Researcher: The target is a peptidase inhibitor I78 family protein from Rhodobacterales: MPDTPELCAAEEYQHYIGQPLARLDISTLPEPYRIIAPGMAVTLDHRPERLNISHDAQGIIRRITCG

The starting binder is a nanobody, numbered sequentially along its chain: QVQLVESGGGLVQTGGSLRLSCAASGRTDTIAIMGWFRQAPGKEREFVSSIILILNKEFYANSVKGRFTISRDNAKNTVYLQMNSLKAEDTAVYYCAADDFATSNPYDPKEYDYWGQGTQVTVSS

Where do they meet?

Modeller: The binder's CDR3 runs along the target strand from Tyr33 to Ile36, with backbone hydrogen bonds to Tyr33, Ile35 and the adjoining Ala37. In CDR2, Leu55 rests on the target's helical Leu21, Ala22 and Ile26, and Ile54 on its His55 and Gly59. Thr30 in CDR1 meets target Met40. All structures and effects here are computed predictions of the interface, not measurements. Each mutant is compared with the template, the best design so far.

Researcher: If we make p.Ser104Leu, do we lose predicted affinity?

Modeller: Yes, it falls sharply. Ser104 in CDR3 lies against target Glu31 and Tyr33, bonding to the Tyr33 backbone through both its own backbone and its hydroxyl. The mutant has no reliable docked structure, perhaps because leucine's side chain cannot hydrogen-bond.

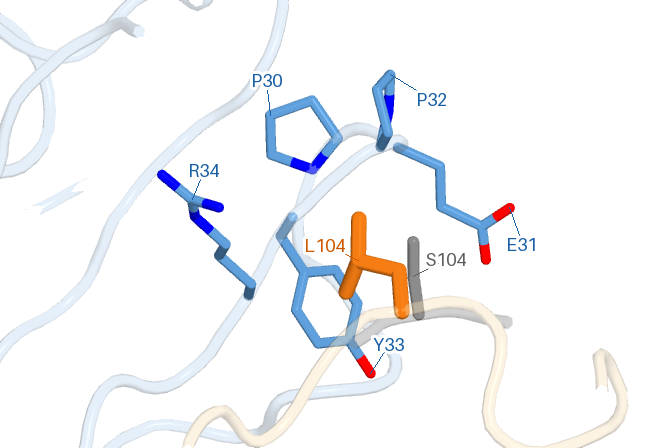
The p.Ser104Leu mutant overlaid on the template's pose, with the old side chain gray, the new one orange and target residues Pro30 to Arg34 blue. Here and below, any dashes link polar atoms that lie close in one sampled model; some don't hold up in repeat predictions, and the text doesn't count them.

Researcher: Is p.Lys57Phe predicted to be a gain-of-affinity swap?

Modeller: No, it greatly reduces modelled affinity. Lys57 in CDR2 only grazes target Ile26, and with phenylalanine the complex cannot be placed confidently. So light a contact does not explain the loss.

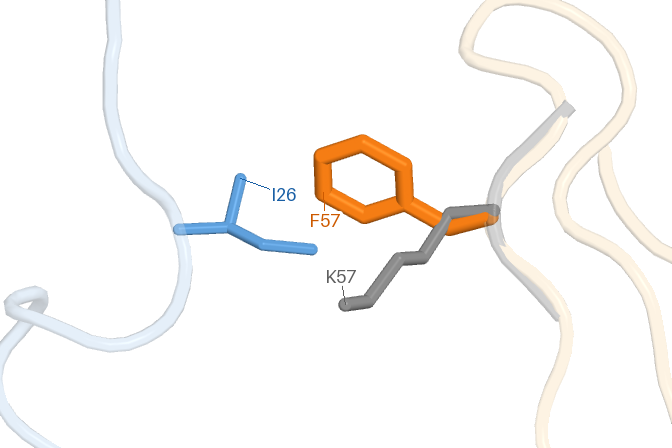
The p.Lys57Phe mutant overlaid on the template's pose beside target Ile26.

Researcher: So if I introduce p.Phe101Tyr + p.Ala102Ser, does predicted binding go down?

Modeller: Yes, it drops steeply. In CDR3, Phe101 covers target Arg34, Ile36 and Thr43, while Ala102 pairs backbones with target Ile35. Each swap adds a hydroxyl, and no dependable pose emerges. This mutant alone cannot tell us which is responsible.

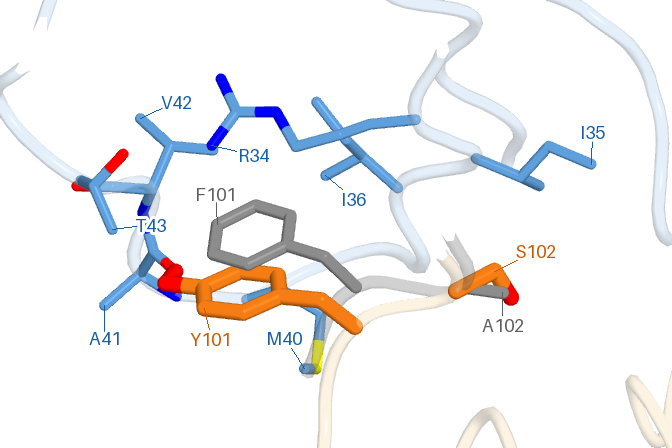
The p.Phe101Tyr + p.Ala102Ser swaps, with target Arg34 to Ile36 and Met40 to Thr43.

Researcher: Where does p.Phe101Tyr alone land relative to the template?

Modeller: On par in the prediction, so it is not adopted. Tyrosine keeps the ring's contacts, adds target Met40 and hydrogen-bonds to the backbone of target Ala41, without clear benefit. That points to Ser102 as the trouble in the pair.

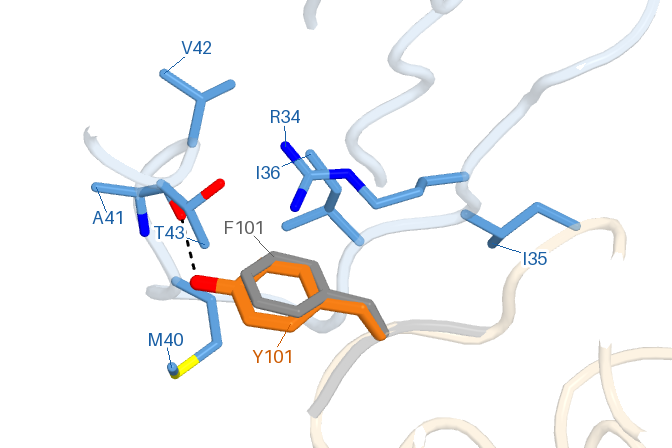
The p.Phe101Tyr swap, with target Arg34, Ile36, Met40, Ala41 and Thr43.

Researcher: If we make p.Ile54Leu, do we lose modelled affinity?

Modeller: Yes, it falls. Ile54 sits against target His55 and Gly59, whereas the leucine mutant's placement is uncertain. The side chains are equally large and similarly greasy, so the position of the branch may matter.

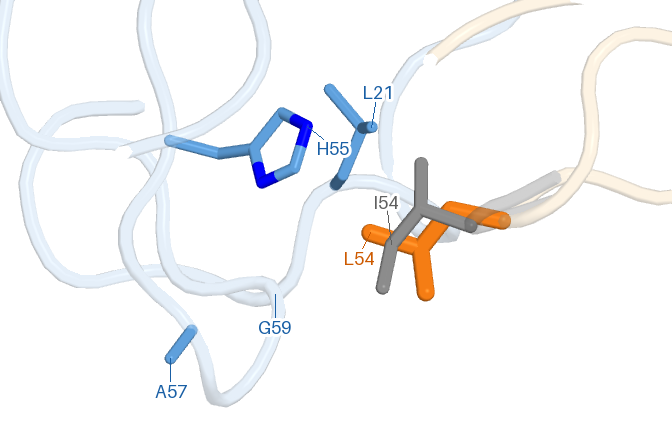
The p.Ile54Leu swap, with target Leu21, His55, Ala57 and Gly59.

Researcher: Is p.Thr103Ile + p.Ser104Trp a predicted gain in affinity?

Modeller: No, it is a large predicted loss. Thr103 in CDR3 leans on target Arg34, next to Ser104's bonds with target Tyr33. Two small hydroxyl-bearing residues become hydrophobic ones, and no convincing complex results. Either swap could be responsible.

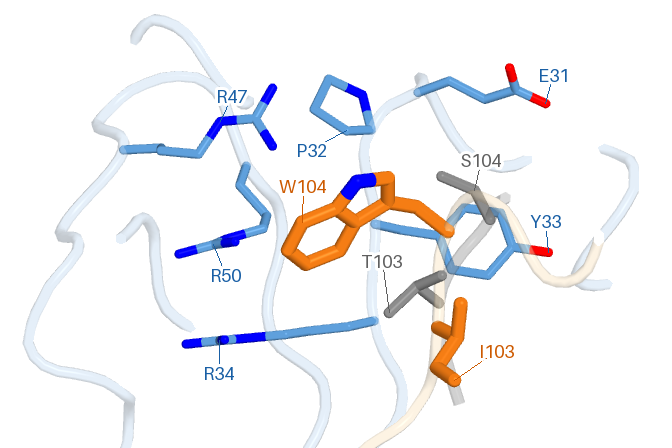
The p.Thr103Ile + p.Ser104Trp mutant overlaid on the template's pose, with target Glu31 to Arg34, Arg47 and Arg50.

Researcher: So if I introduce p.Lys57Arg, does binding go down in the model?

Modeller: No, predicted binding holds steady, and the template stays. Arginine makes fuller contact with target Ile26 than lysine does. Set beside phenylalanine, this suggests the position prefers a flexible, charged side chain.

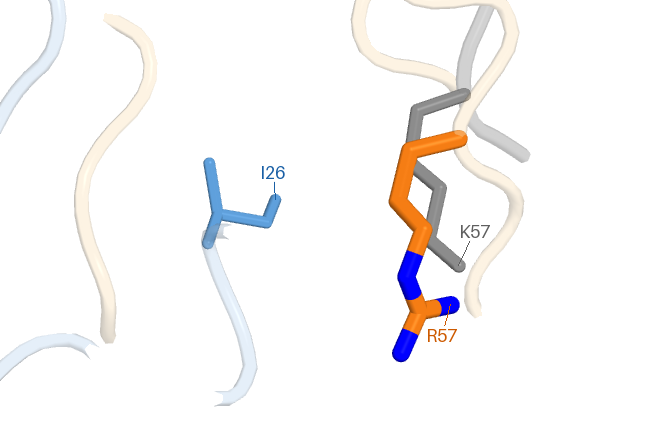
The p.Lys57Arg swap beside target Ile26.

Researcher: Where does p.Phe101Tyr + p.Ala102Val land relative to the template?

Modeller: Far below it in the prediction, with no trustworthy pose. Since Tyr101 is tolerated alone, suspicion falls on Val102, whose branched side chain may crowd the backbone pairing with target Ile35.

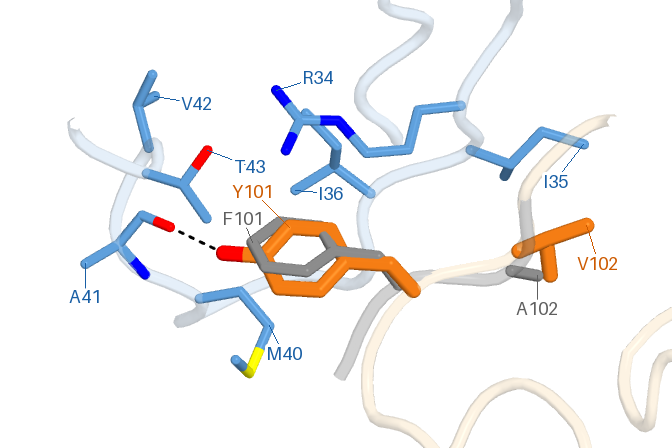
The p.Phe101Tyr + p.Ala102Val swaps, with target Arg34 to Ile36 and Met40 to Thr43.

Researcher: If we make p.Ala102Ile, do we lose predicted affinity?

Modeller: Yes, heavily. Alanine's backbone bond to target Ile35 gives way to an unresolved interface, this time from a single swap. Together with serine and valine, it suggests there is little room beyond a methyl group where the backbones meet.

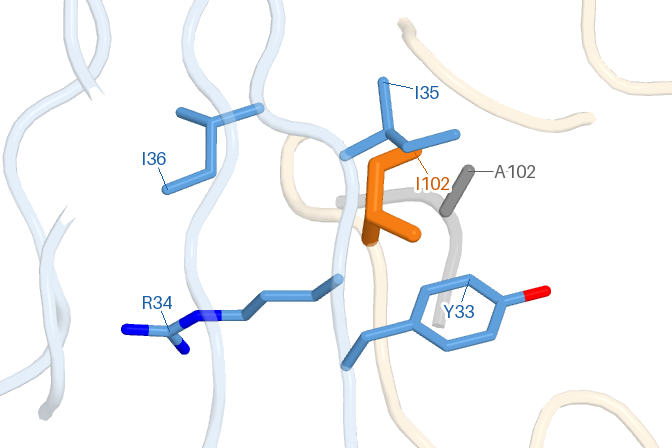
The p.Ala102Ile mutant overlaid on the template's pose, with target Tyr33 to Ile36.

Researcher: Is p.Thr103Trp expected to be a gain-of-affinity swap?

Modeller: No, expected affinity is much reduced. Threonine rests on target Arg34, and although tryptophan can stack on arginine, this mutant finds no settled position. A bulky hydrophobic group may disturb the backbone pairing on either side.

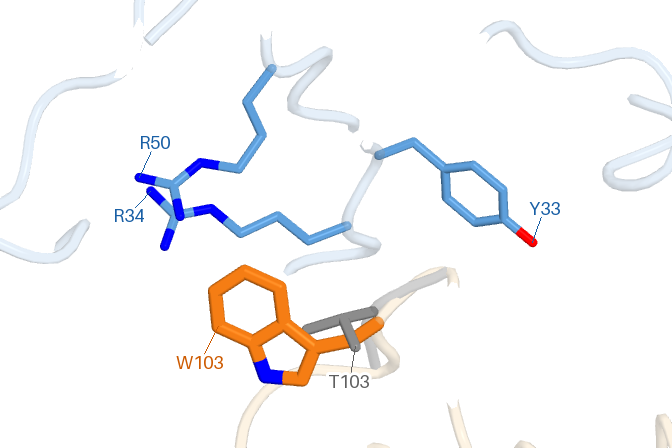
The p.Thr103Trp swap, with target Tyr33, Arg34 and Arg50.

Researcher: So if I introduce p.Ala32Asn + p.Ile52Phe, does predicted binding go down?

Modeller: Yes, by a wide margin. Ala32 in CDR1 brushes target Ile35 and Ala37, and Ile52 in CDR2 brushes target Ile26 and Ile35. With both enlarged, the docking is unreliable, and these faint contacts do not reveal which swap matters.

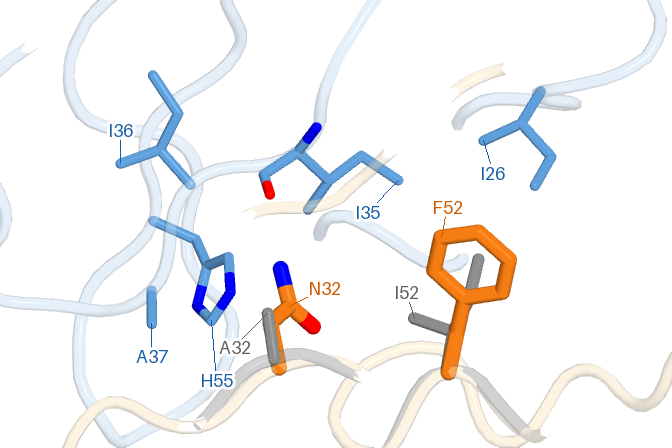
The p.Ala32Asn + p.Ile52Phe mutant overlaid on the template's pose, with target Ile26, Ile35 to Ala37 and His55.

Researcher: Where does p.Ser104Val land relative to the template?

Modeller: Far below it in the model, without a credible bound arrangement. Valine is smaller than leucine but likewise cannot replace serine's side-chain bond to target Tyr33, so polarity seems more important here than size.

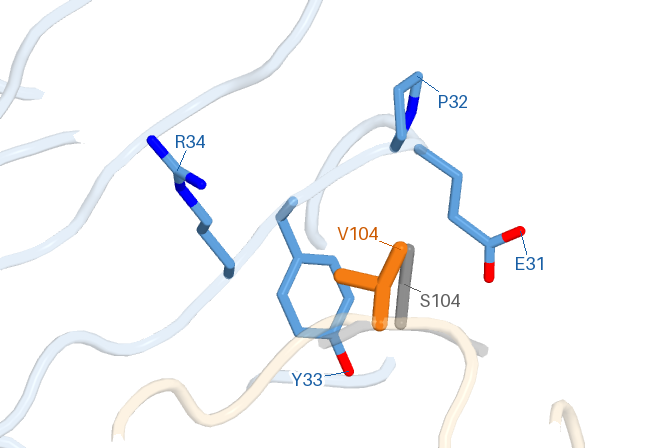
The p.Ser104Val mutant overlaid on the template's pose, with target Glu31 to Arg34.

Researcher: If we make p.Ala32Glu, do we lose predicted affinity?

Modeller: No, we gain it, and this mutant becomes the template. Where alanine only skims target Ile35 and Ala37, glutamate packs against both and reaches target His55, forming a hydrogen bond. Its length probably fills spare space while delivering an acceptor to the histidine.

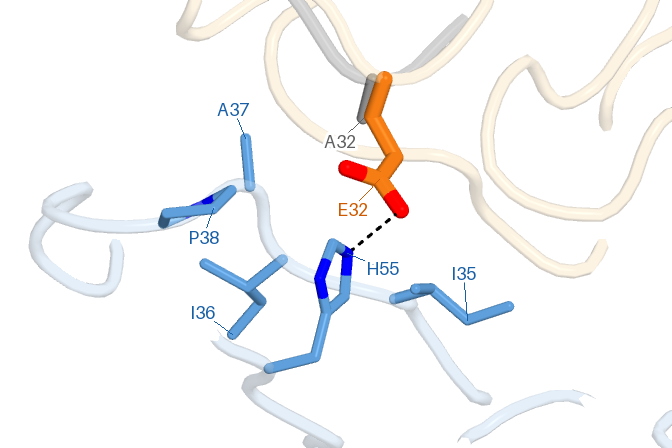
The p.Ala32Glu swap, with target Ile35 to Pro38 and His55.

Researcher: Is p.Glu32Tyr + p.Asp100Tyr a predicted gain in affinity?

Modeller: No, modelled affinity drops far below the new template's. The pair removes the carboxylate that meets target His55 and replaces CDR3's Asp100, which pairs backbones with target Ala37 and touches target Met40. The pose becomes uncertain. Two rings near Ala37 may be too crowded, but their effects cannot be separated.

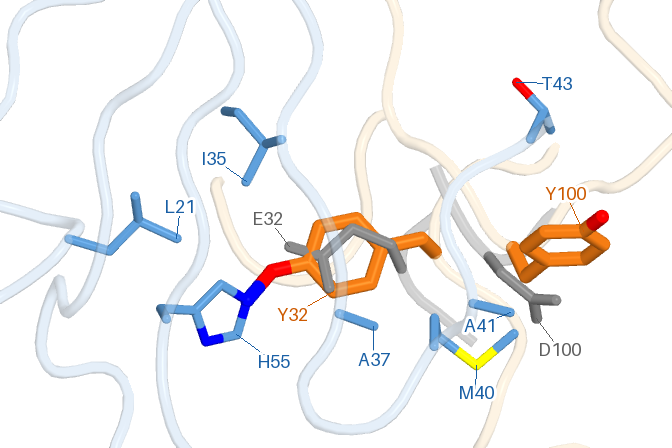
The p.Glu32Tyr + p.Asp100Tyr swaps, with target Leu21, Ile35, Ala37, Met40 and His55.

Researcher: So if I introduce p.Phe59Tyr + p.Ser104Glu, does predicted binding go down?

Modeller: No, it goes up, and both swaps join Glu32 in the template. Glu104 keeps contact with target Glu31 and Tyr33, adds target Pro32 and still hydrogen-bonds to the Tyr33 backbone, although the backbone-to-backbone bond is lost. That fits a preference for a polar side chain. In CDR2, Tyr59 grazes target Ile26, where phenylalanine has no steady contact. Binder Lys57 also settles onto Ile26, while Thr103 leaves target Arg34. Neither swap can take sole credit.

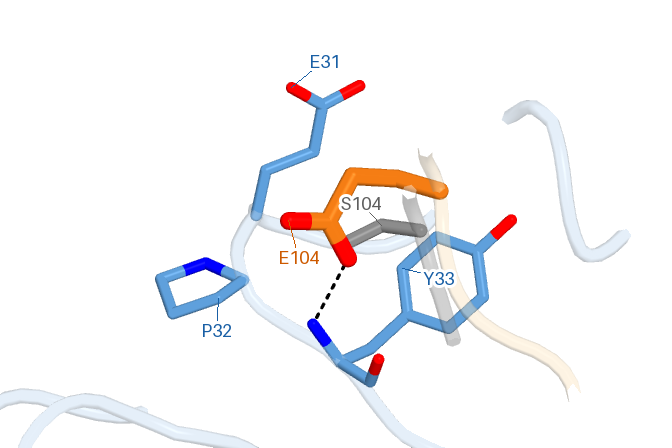
The p.Ser104Glu swap, with target Glu31, Pro32 and Tyr33.

Researcher: Where does p.Asp100Asn + p.Phe101Ile land relative to the template?

Modeller: Above it in the prediction, so both are kept. Asn100 preserves aspartate's backbone bond to target Ala37 and its contact with Met40, minus the charge. Ile101 retains target Arg34 but gives up Ile36 and Thr43. The contacts do not explain the gain, and either swap could supply it.

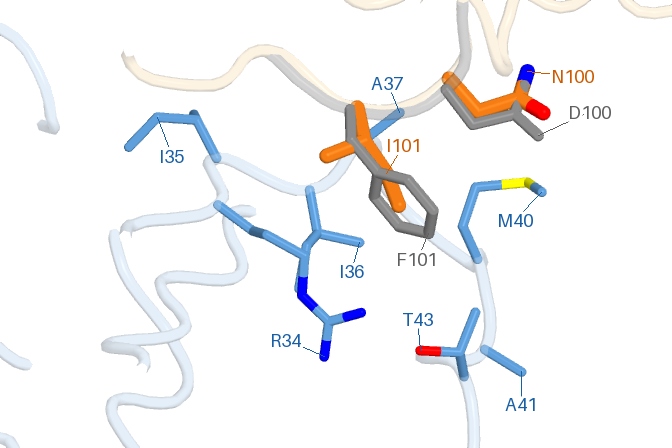
The p.Asp100Asn + p.Phe101Ile swaps, with target Arg34 to Ala37, Met40 and Thr43.

Researcher: Which design is best overall?

Modeller: The one carrying p.Ala32Glu + p.Phe59Tyr + p.Asp100Asn + p.Phe101Ile + p.Ser104Glu. It is predicted to bind far better than the start, with a confidently modelled interface in which Glu32 also bonds to the backbone of target Ala37.

Its sequence is: QVQLVESGGGLVQTGGSLRLSCAASGRTDTIEIMGWFRQAPGKEREFVSSIILILNKEYYANSVKGRFTISRDNAKNTVYLQMNSLKAEDTAVYYCAADNIATENPYDPKEYDYWGQGTQVTVSS

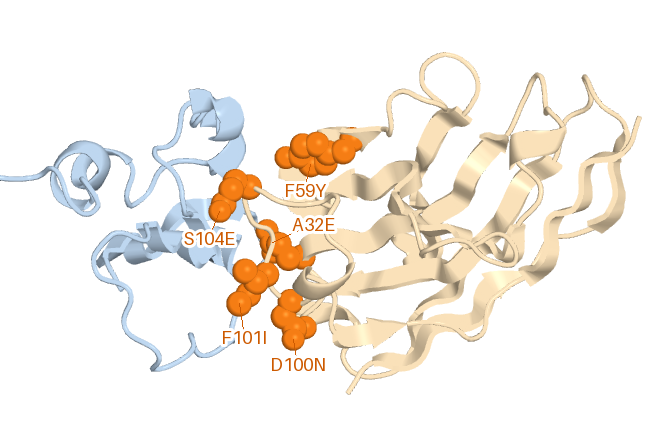
The whole final complex, with the target pale blue, the binder pale orange and the side chains that differ from the start as orange spheres.

Researcher: What does this target want from a binder?

Modeller: The predictions favor a CDR3 that lies close along the target strand, with binder positions 100 and 102 pairing backbones with target Ala37 and Ile35. They favor alanine at 102, threonine at 103 and a polar side chain at 104 that can bond to the target's Tyr33 backbone. Asparagine at 100 and isoleucine at 101 work as a pair, so no ring is needed over target Arg34.

Elsewhere on the binder, they favor glutamate at 32 to reach target His55, isoleucine at 54, and lysine or arginine at 57 beside target Ile26. Thr30 and Leu55 keep their hydrophobic contacts with target Met40 and the helical patch, though neither is varied here.

The swaps to avoid, on these predictions, are anything larger than alanine at 102, tryptophan at 103, hydrophobic residues at 104, leucine at 54 and phenylalanine at 57.